Side-chain substitutions in a minibinder against a bacterial thioredoxin

The target is the bacterial thiol reductase thioredoxin, with the sequence: MNRGILYFSAPWCGPCKVMSPLIEQMEKQGKIKVKKINVDYDAQMPQKYSVKSVPTLILTDLDGNEISRKIGNLSEQQIQDFYNG

The starting minibinder has the sequence: DEDEDEDEAEAYFEAFISTIAYFLPDEKDEYEDLIMSDDVDEDSLKELFETIFDRLAEKAKNKAARSFAKYQKSNKDDFVKAFKKYKKKKKKR

Modelled complex:
Amino acid sequence: MNRGILYFSAPWCGPCKVMSPLIEQMEKQGKIKVKKINVDYDAQMPQKYSVKSVPTLILTDLDGNEISRKIGNLSEQQIQDFYNG
Amino acid sequence: DEDEDEDEAEAYFEAFISTIAYFLPDEKDEYEDLIMSDDVDEDSLKELFETIFDRLAEKAKNKAARSFAKYQKSNKDDFVKAFKKYKKKKKKR
Repeated sequence: MNRGILYFSAPWCGPCKVMSPLIEQMEKQGKIKVKKINVDYDAQMPQKYSVKSVPTLILTDLDGNEISRKIGNLSEQQIQDFYNG
Repeated sequence: DEDEDEDEAEAYFEAFISTIAYFLPDEKDEYEDLIMSDDVDEDSLKELFETIFDRLAEKAKNKAARSFAKYQKSNKDDFVKAFKKYKKKKKKR
């Protein structure tokens, strides 16, 4: 099944400073497919997916429908499990 | 352990405190103390969150950031619920 992660973040988000490099590394390694959403520059995506906090990961299908979500920092293994789940 | 709701509550708290520390560094300790007080009631907590989100919207650098802070404000009840759960978790030690 094709799927992707929407990763909601912001430059002012302290926990995102740890999570963003991890997300980028995992994407570069081909472990996950991710679209990065900066809430400082995208007013519509947080409201479309009811994202009220950053960081937030949303697992979506090909049509953009939400399958599941996780709020807050995750370890590499937790992100991988989330993506594969 | 199966503490997914408590983990979510902690994530809300940590993200919120980090935001205050970034935008309102001189006020962080005061707001944190007020939020964590044993005496704060739900209505006072809602008013405090409204005040804080208004301050965050005021500090926002652009329209999207301001919209996000206002969106958080309109959903302050989620933050109240999360912080009440977080406070219970800290007391269970």

All structures and effects described here come from computational prediction, and none has been confirmed by experiment.

The first variant carries S18D in helix 2 of the binder and is predicted to bind worse than the starting design. The substitution replaces a small neutral hydroxyl with a negatively charged carboxylate. Neither design can be placed reliably on the target, so no particular contact accounts for the difference.

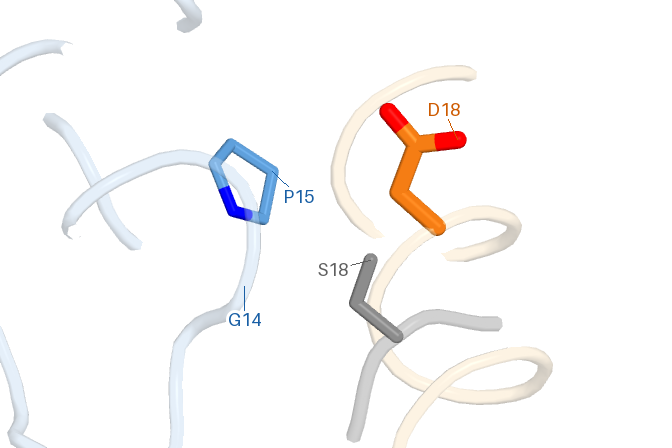
S18D near the target's Gly14 and Pro15, with the old side chain in gray, the new one in orange and target residues in blue. These views use one predicted model apiece and draw its polar contacts as dashes; the text follows the consensus of the predictions, so the two can differ.

With Q72K and D78N together in binder helix 5, predicted affinity falls. Adding a lysine and neutralizing an aspartate both make the helix more positive. The binding mode remains uncertain, however, and the two effects cannot be separated.

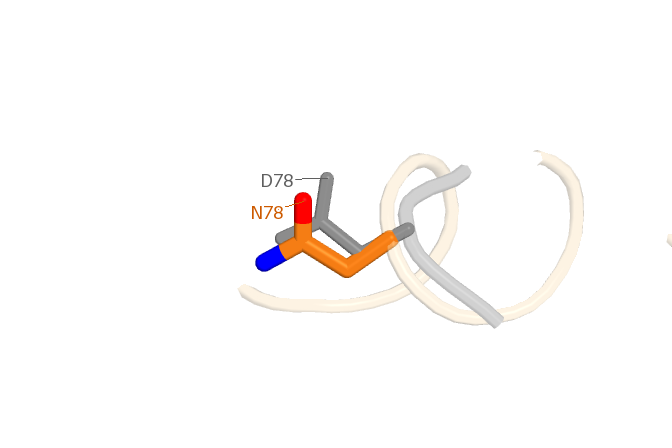
D78N, with the old binder laid onto the new pose and no target residue close enough to be drawn.

The pair Y22F and F68Q is also inferior to the starting design by the score. One substitution removes a hydroxyl from an aromatic ring in helix 2, and the other replaces a ring in helix 5 with a polar amide. Without a dependable model of the complex, the cause stays open.

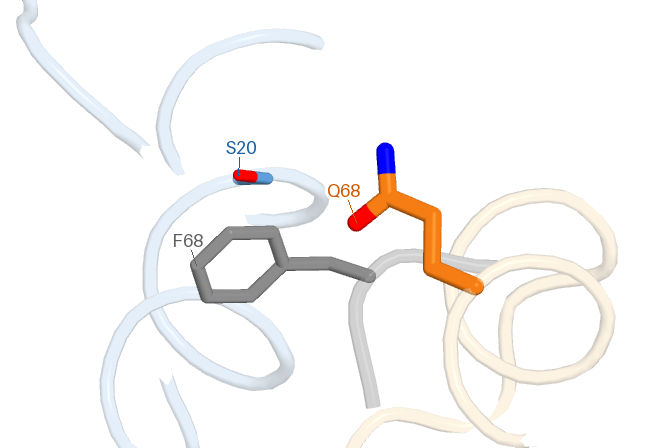
F68Q near the target's Ser20, with the old binder laid onto the new pose.

Combining A11M in helix 2 with A65F in helix 5 weakens the modelled interaction. Both put large hydrophobic side chains in place of a methyl group, but the added bulk does not settle the binder on any site.

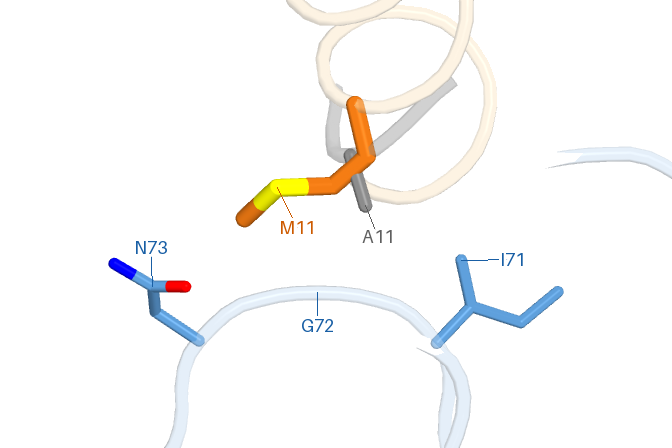
A11M with the target's Ile71, Gly72 and Asn73.

A variant with A65M and Y71R, both in helix 5, is predicted to bind worse. It lengthens one nonpolar side chain and trades an aromatic ring for a flexible cation. Its placement is again too uncertain for contacts to explain the result.

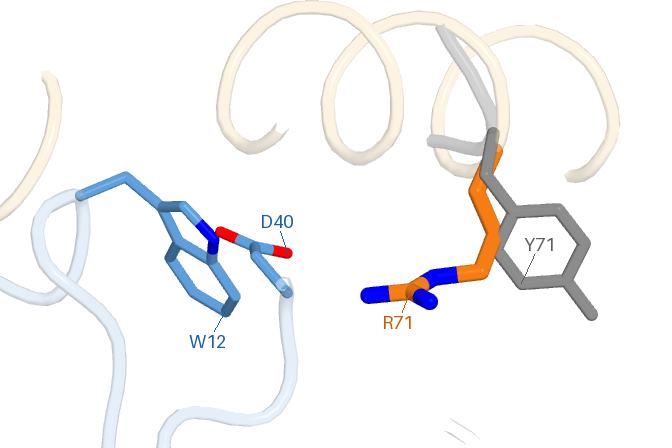
Y71R with the target's Trp12 and Asp40, the old binder being laid onto the new pose.

A64D lowers predicted affinity as well. It introduces a negative charge into helix 5, and the binder still has no well-defined position on the target. The starting sequence remains the best design so far.

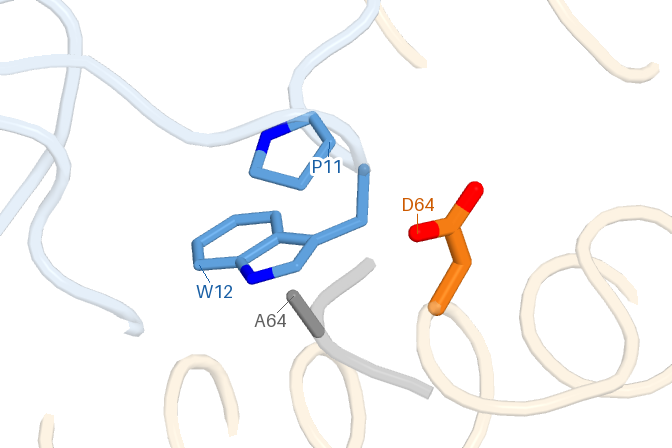
A64D near the target's Pro11 and Trp12, with the old binder laid onto the new pose.

With Y22H in helix 2, predicted affinity rises. The binder now adopts a credible pose, in which its His22 rests against the target's Trp12, a loop residue just before the Cys-Gly-Pro-Cys motif. An imidazole is smaller than a phenol but still offers a flat face, and it may fit beside the indole more easily. That reading is tentative because the tyrosine has no reliable pose for comparison. Y22H is carried forward.

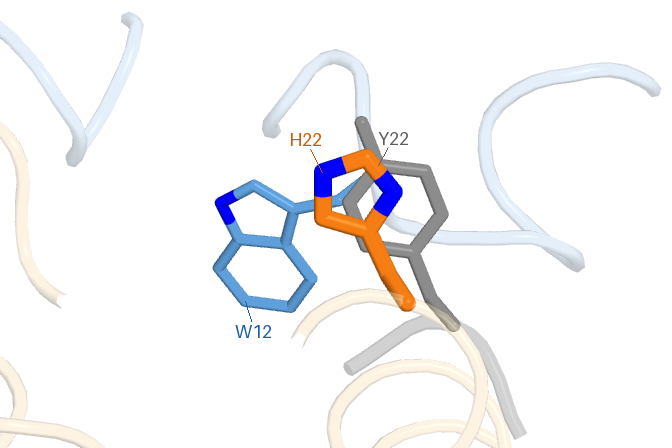
Y22H beside the target's Trp12.

T19M, one helical turn away, leaves the modelled interaction essentially unchanged. The binder's Thr19 lies against the target's Trp12, and methionine keeps that contact without finding another partner. The extra length appears to offer nothing here, and threonine stays.

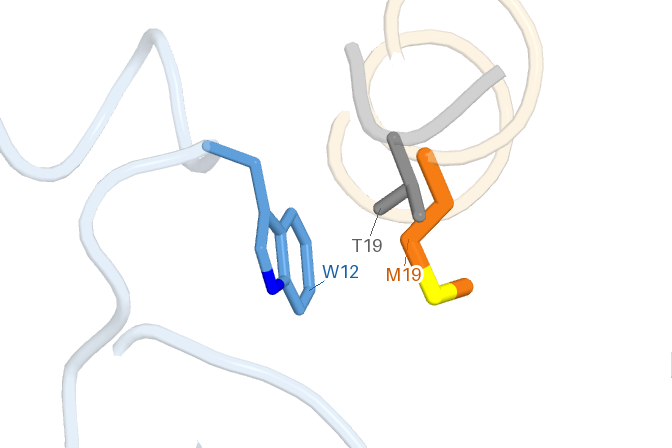
T19M beside the target's Trp12.

When T19I and F23Y are made together, predicted affinity falls sharply. In the best design so far, both binder positions touch the target's Trp12, whereas the variant no longer docks convincingly. Isoleucine replaces a hydroxyl with a larger nonpolar group, and tyrosine adds a hydroxyl to a ring. Either could disturb the fit around the indole, and this variant alone cannot tell them apart.

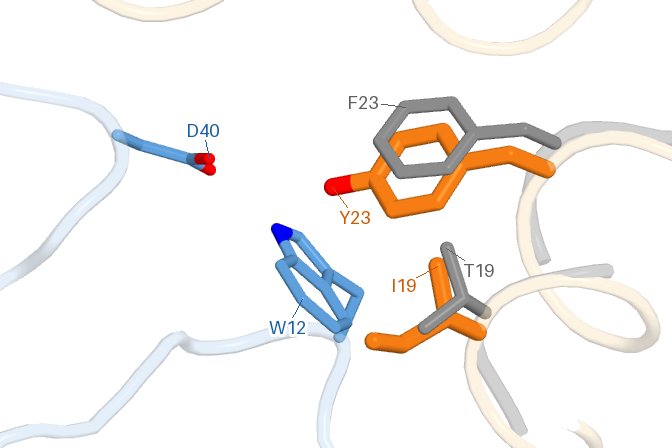
F23Y and T19I with the target's Trp12 and Asp40, the variant being laid onto the earlier design's pose.

D78Q in helix 5 is inferior by the score. The binder's Asp78 lies against the target's Lys52 and forms a salt bridge with it. Glutamine is longer and uncharged, and with it the pose becomes unreliable. The charge pair therefore probably helps hold the helix in place, and aspartate is retained.

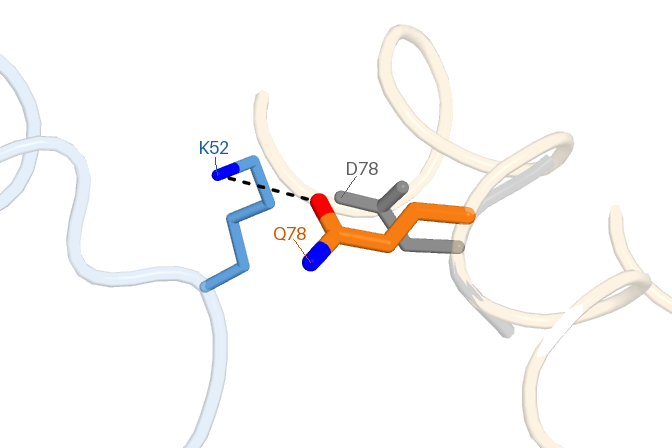
D78Q near the target's Lys52.

A15S in helix 2, together with N62T in a binder loop, makes the modelled interaction much stronger. The binder's Ala15 only grazes the target's Ser53 and Val54, while serine donates or accepts hydrogen bonds with Ser53 and the Val54 backbone. At position 62, threonine preserves the hydrogen bond that asparagine makes to the target's Asp40 backbone. The binder's Phe68 also shifts its contact from Trp12 to Ser53 of the target. A small hydroxyl meeting polar loop atoms is a plausible source of the gain, but neither substitution is tested alone. Both enter the best design so far.

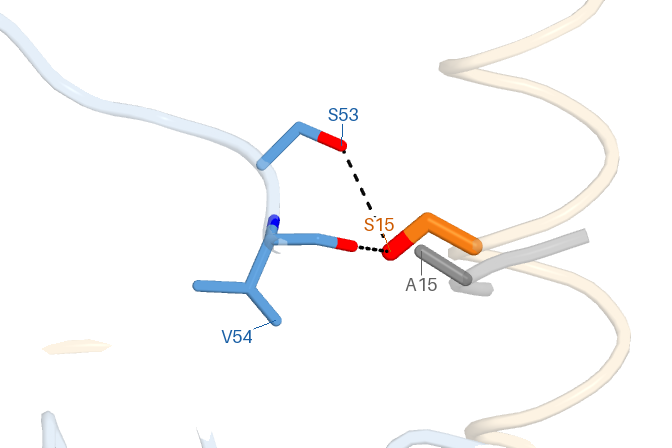
A15S with the target's Ser53 and Val54.

The Y71H variant is predicted to bind worse. In helix 5, the binder's Tyr71 spans the target's Gln47, Ser50 and Lys52. Histidine keeps Gln47 and Lys52 and adds a hydrogen bond to the Val51 backbone, but loses Ser50, while the binder's Gln72 gains contact with Lys52. The broader coverage of tyrosine seems to be worth more than these additions, so a new hydrogen bond does not guarantee an improvement.

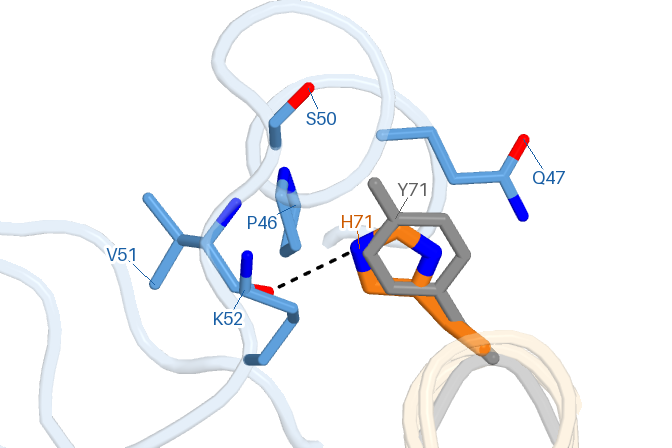
Y71H among the target's Pro46, Gln47, Ser50, Val51 and Lys52.

F23Y on its own is far inferior by the score. Either ring touches the target's Trp12, but with tyrosine the target's Ser53 loses both its contact with the binder's Tyr12 and its hydrogen bond to the binder's Ser15. The extra hydroxyl may be hard to accommodate and so displace helix 2 slightly. This result also suggests that F23Y contributes to the loss seen when it is paired with T19I. Phenylalanine stays.

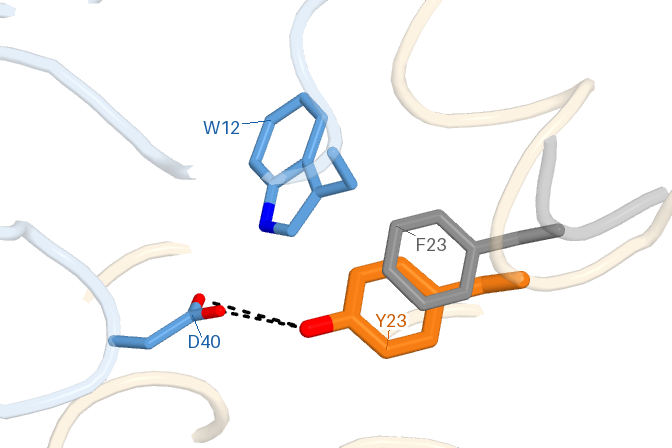
F23Y with the target's Trp12 and Asp40.

Predicted affinity rises with the combination of E14T and F68Y. At position 14 of helix 2, glutamate and threonine both barely reach the target's Pro15, although the exchange removes a negative charge. In helix 5, the binder's Phe68 lies against the target's Val39, Pro46, Lys52 and Ser53. Tyrosine keeps the packing with the first three and forms hydrogen bonds to the backbone of Lys52 and Ser53. A site with nonpolar walls and accessible backbone groups should suit a phenol, although a contribution from E14T cannot be excluded. Both substitutions are kept.

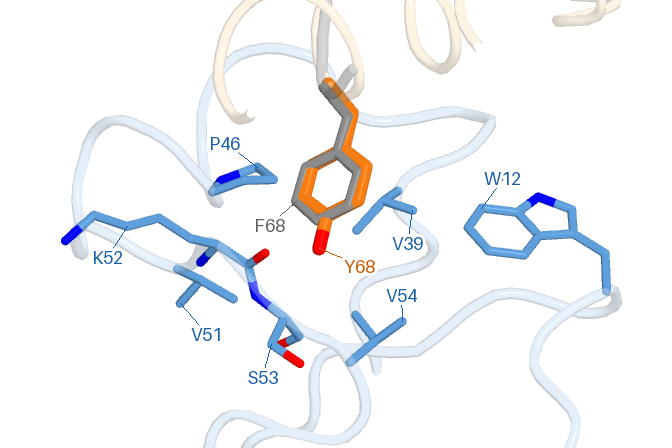
F68Y among the target's Trp12, Val39, Pro46, Val51, Lys52, Ser53 and Val54.

S18D, now made in the best design so far, greatly weakens the modelled interaction. The binder's Ser18 forms a hydrogen bond to the target's Gly14 backbone. Aspartate keeps such a bond and adds contact with Pro15, and the binder's Thr62 gains contact with the target's Tyr41, so the contacts alone do not explain the loss. One possibility is the cost of stripping water from a carboxylate that has no charged partner. The direction matches the earlier S18D variant, and serine stays.

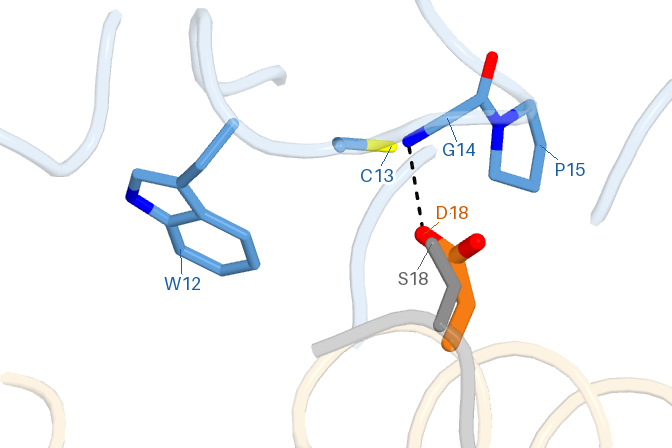
S18D with the target's Trp12, Cys13, Gly14 and Pro15.

A65R in helix 5 is predicted to bind worse. The binder's Ala65 sits against the target's Asp40, and arginine keeps that contact while extending to Trp12. Despite the opposite charges, no salt bridge forms. The long side chain may crowd a space better suited to a methyl group, which would be consistent with the earlier variants carrying phenylalanine or methionine here, though each had a second substitution. Alanine is retained.

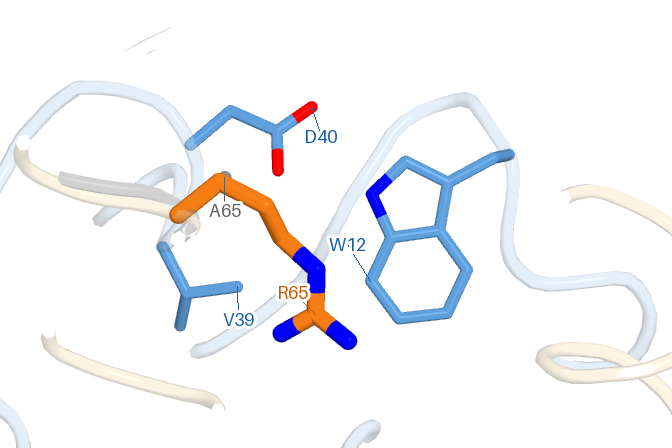
A65R with the target's Trp12, Val39 and Asp40.

The best design overall carries E14T, A15S, Y22H, N62T and F68Y. It is predicted to bind far better than the starting design, and its interface is modelled with confidence.

Its sequence is: DEDEDEDEAEAYFTSFISTIAHFLPDEKDEYEDLIMSDDVDEDSLKELFETIFDRLAEKAKTKAARSYAKYQKSNKDDFVKAFKKYKKKKKKR

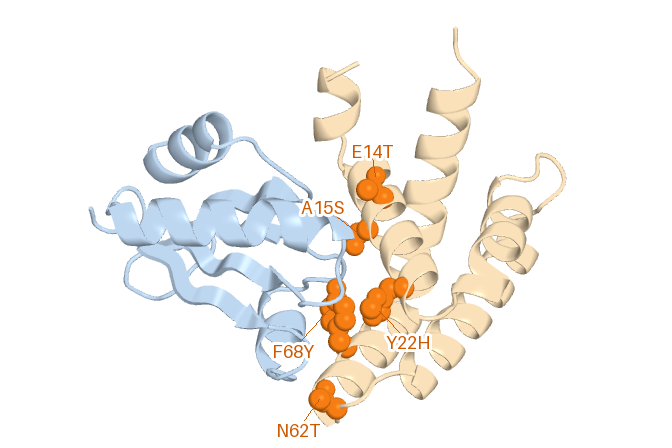
The final complex, with the target in pale blue, the binder in pale orange and side chains that differ from the start as orange spheres.

The predictions favor a binder that engages this thioredoxin through two helices. In helix 2, binder Thr19, His22 and Phe23 gather around the target's Trp12, with histidine preferred to tyrosine at 22, phenylalanine preferred to tyrosine at 23, and methionine tolerated at 19. Small neutral hydroxyls at binder positions 15 and 18 bond to the target backbone at Val54 and Gly14, although the bond from Ser15 to the target's Ser53 is absent from the final model. Binder Glu8, Ala11 and Tyr12 cover the target's Ile71, and Tyr12 also reaches Ser53.

On the other side, binder Thr62 bonds to the target's Asp40 backbone, and the small Ala64 and Ala65 let helix 5 lie close to that loop. Tyrosine is favored at binder position 68, where it both packs and bonds to the target backbone, and at 71, where it spans Gln47, Ser50 and Lys52. The target's Lys52 is further surrounded by binder Gln72, Asn75, Phe79 and Asp78, whose negative charge appears worth keeping. The predictions disfavor aspartate at binder position 18, an added hydroxyl at 23, arginine at 65, the smaller histidine ring at 71 and neutral glutamine at 78.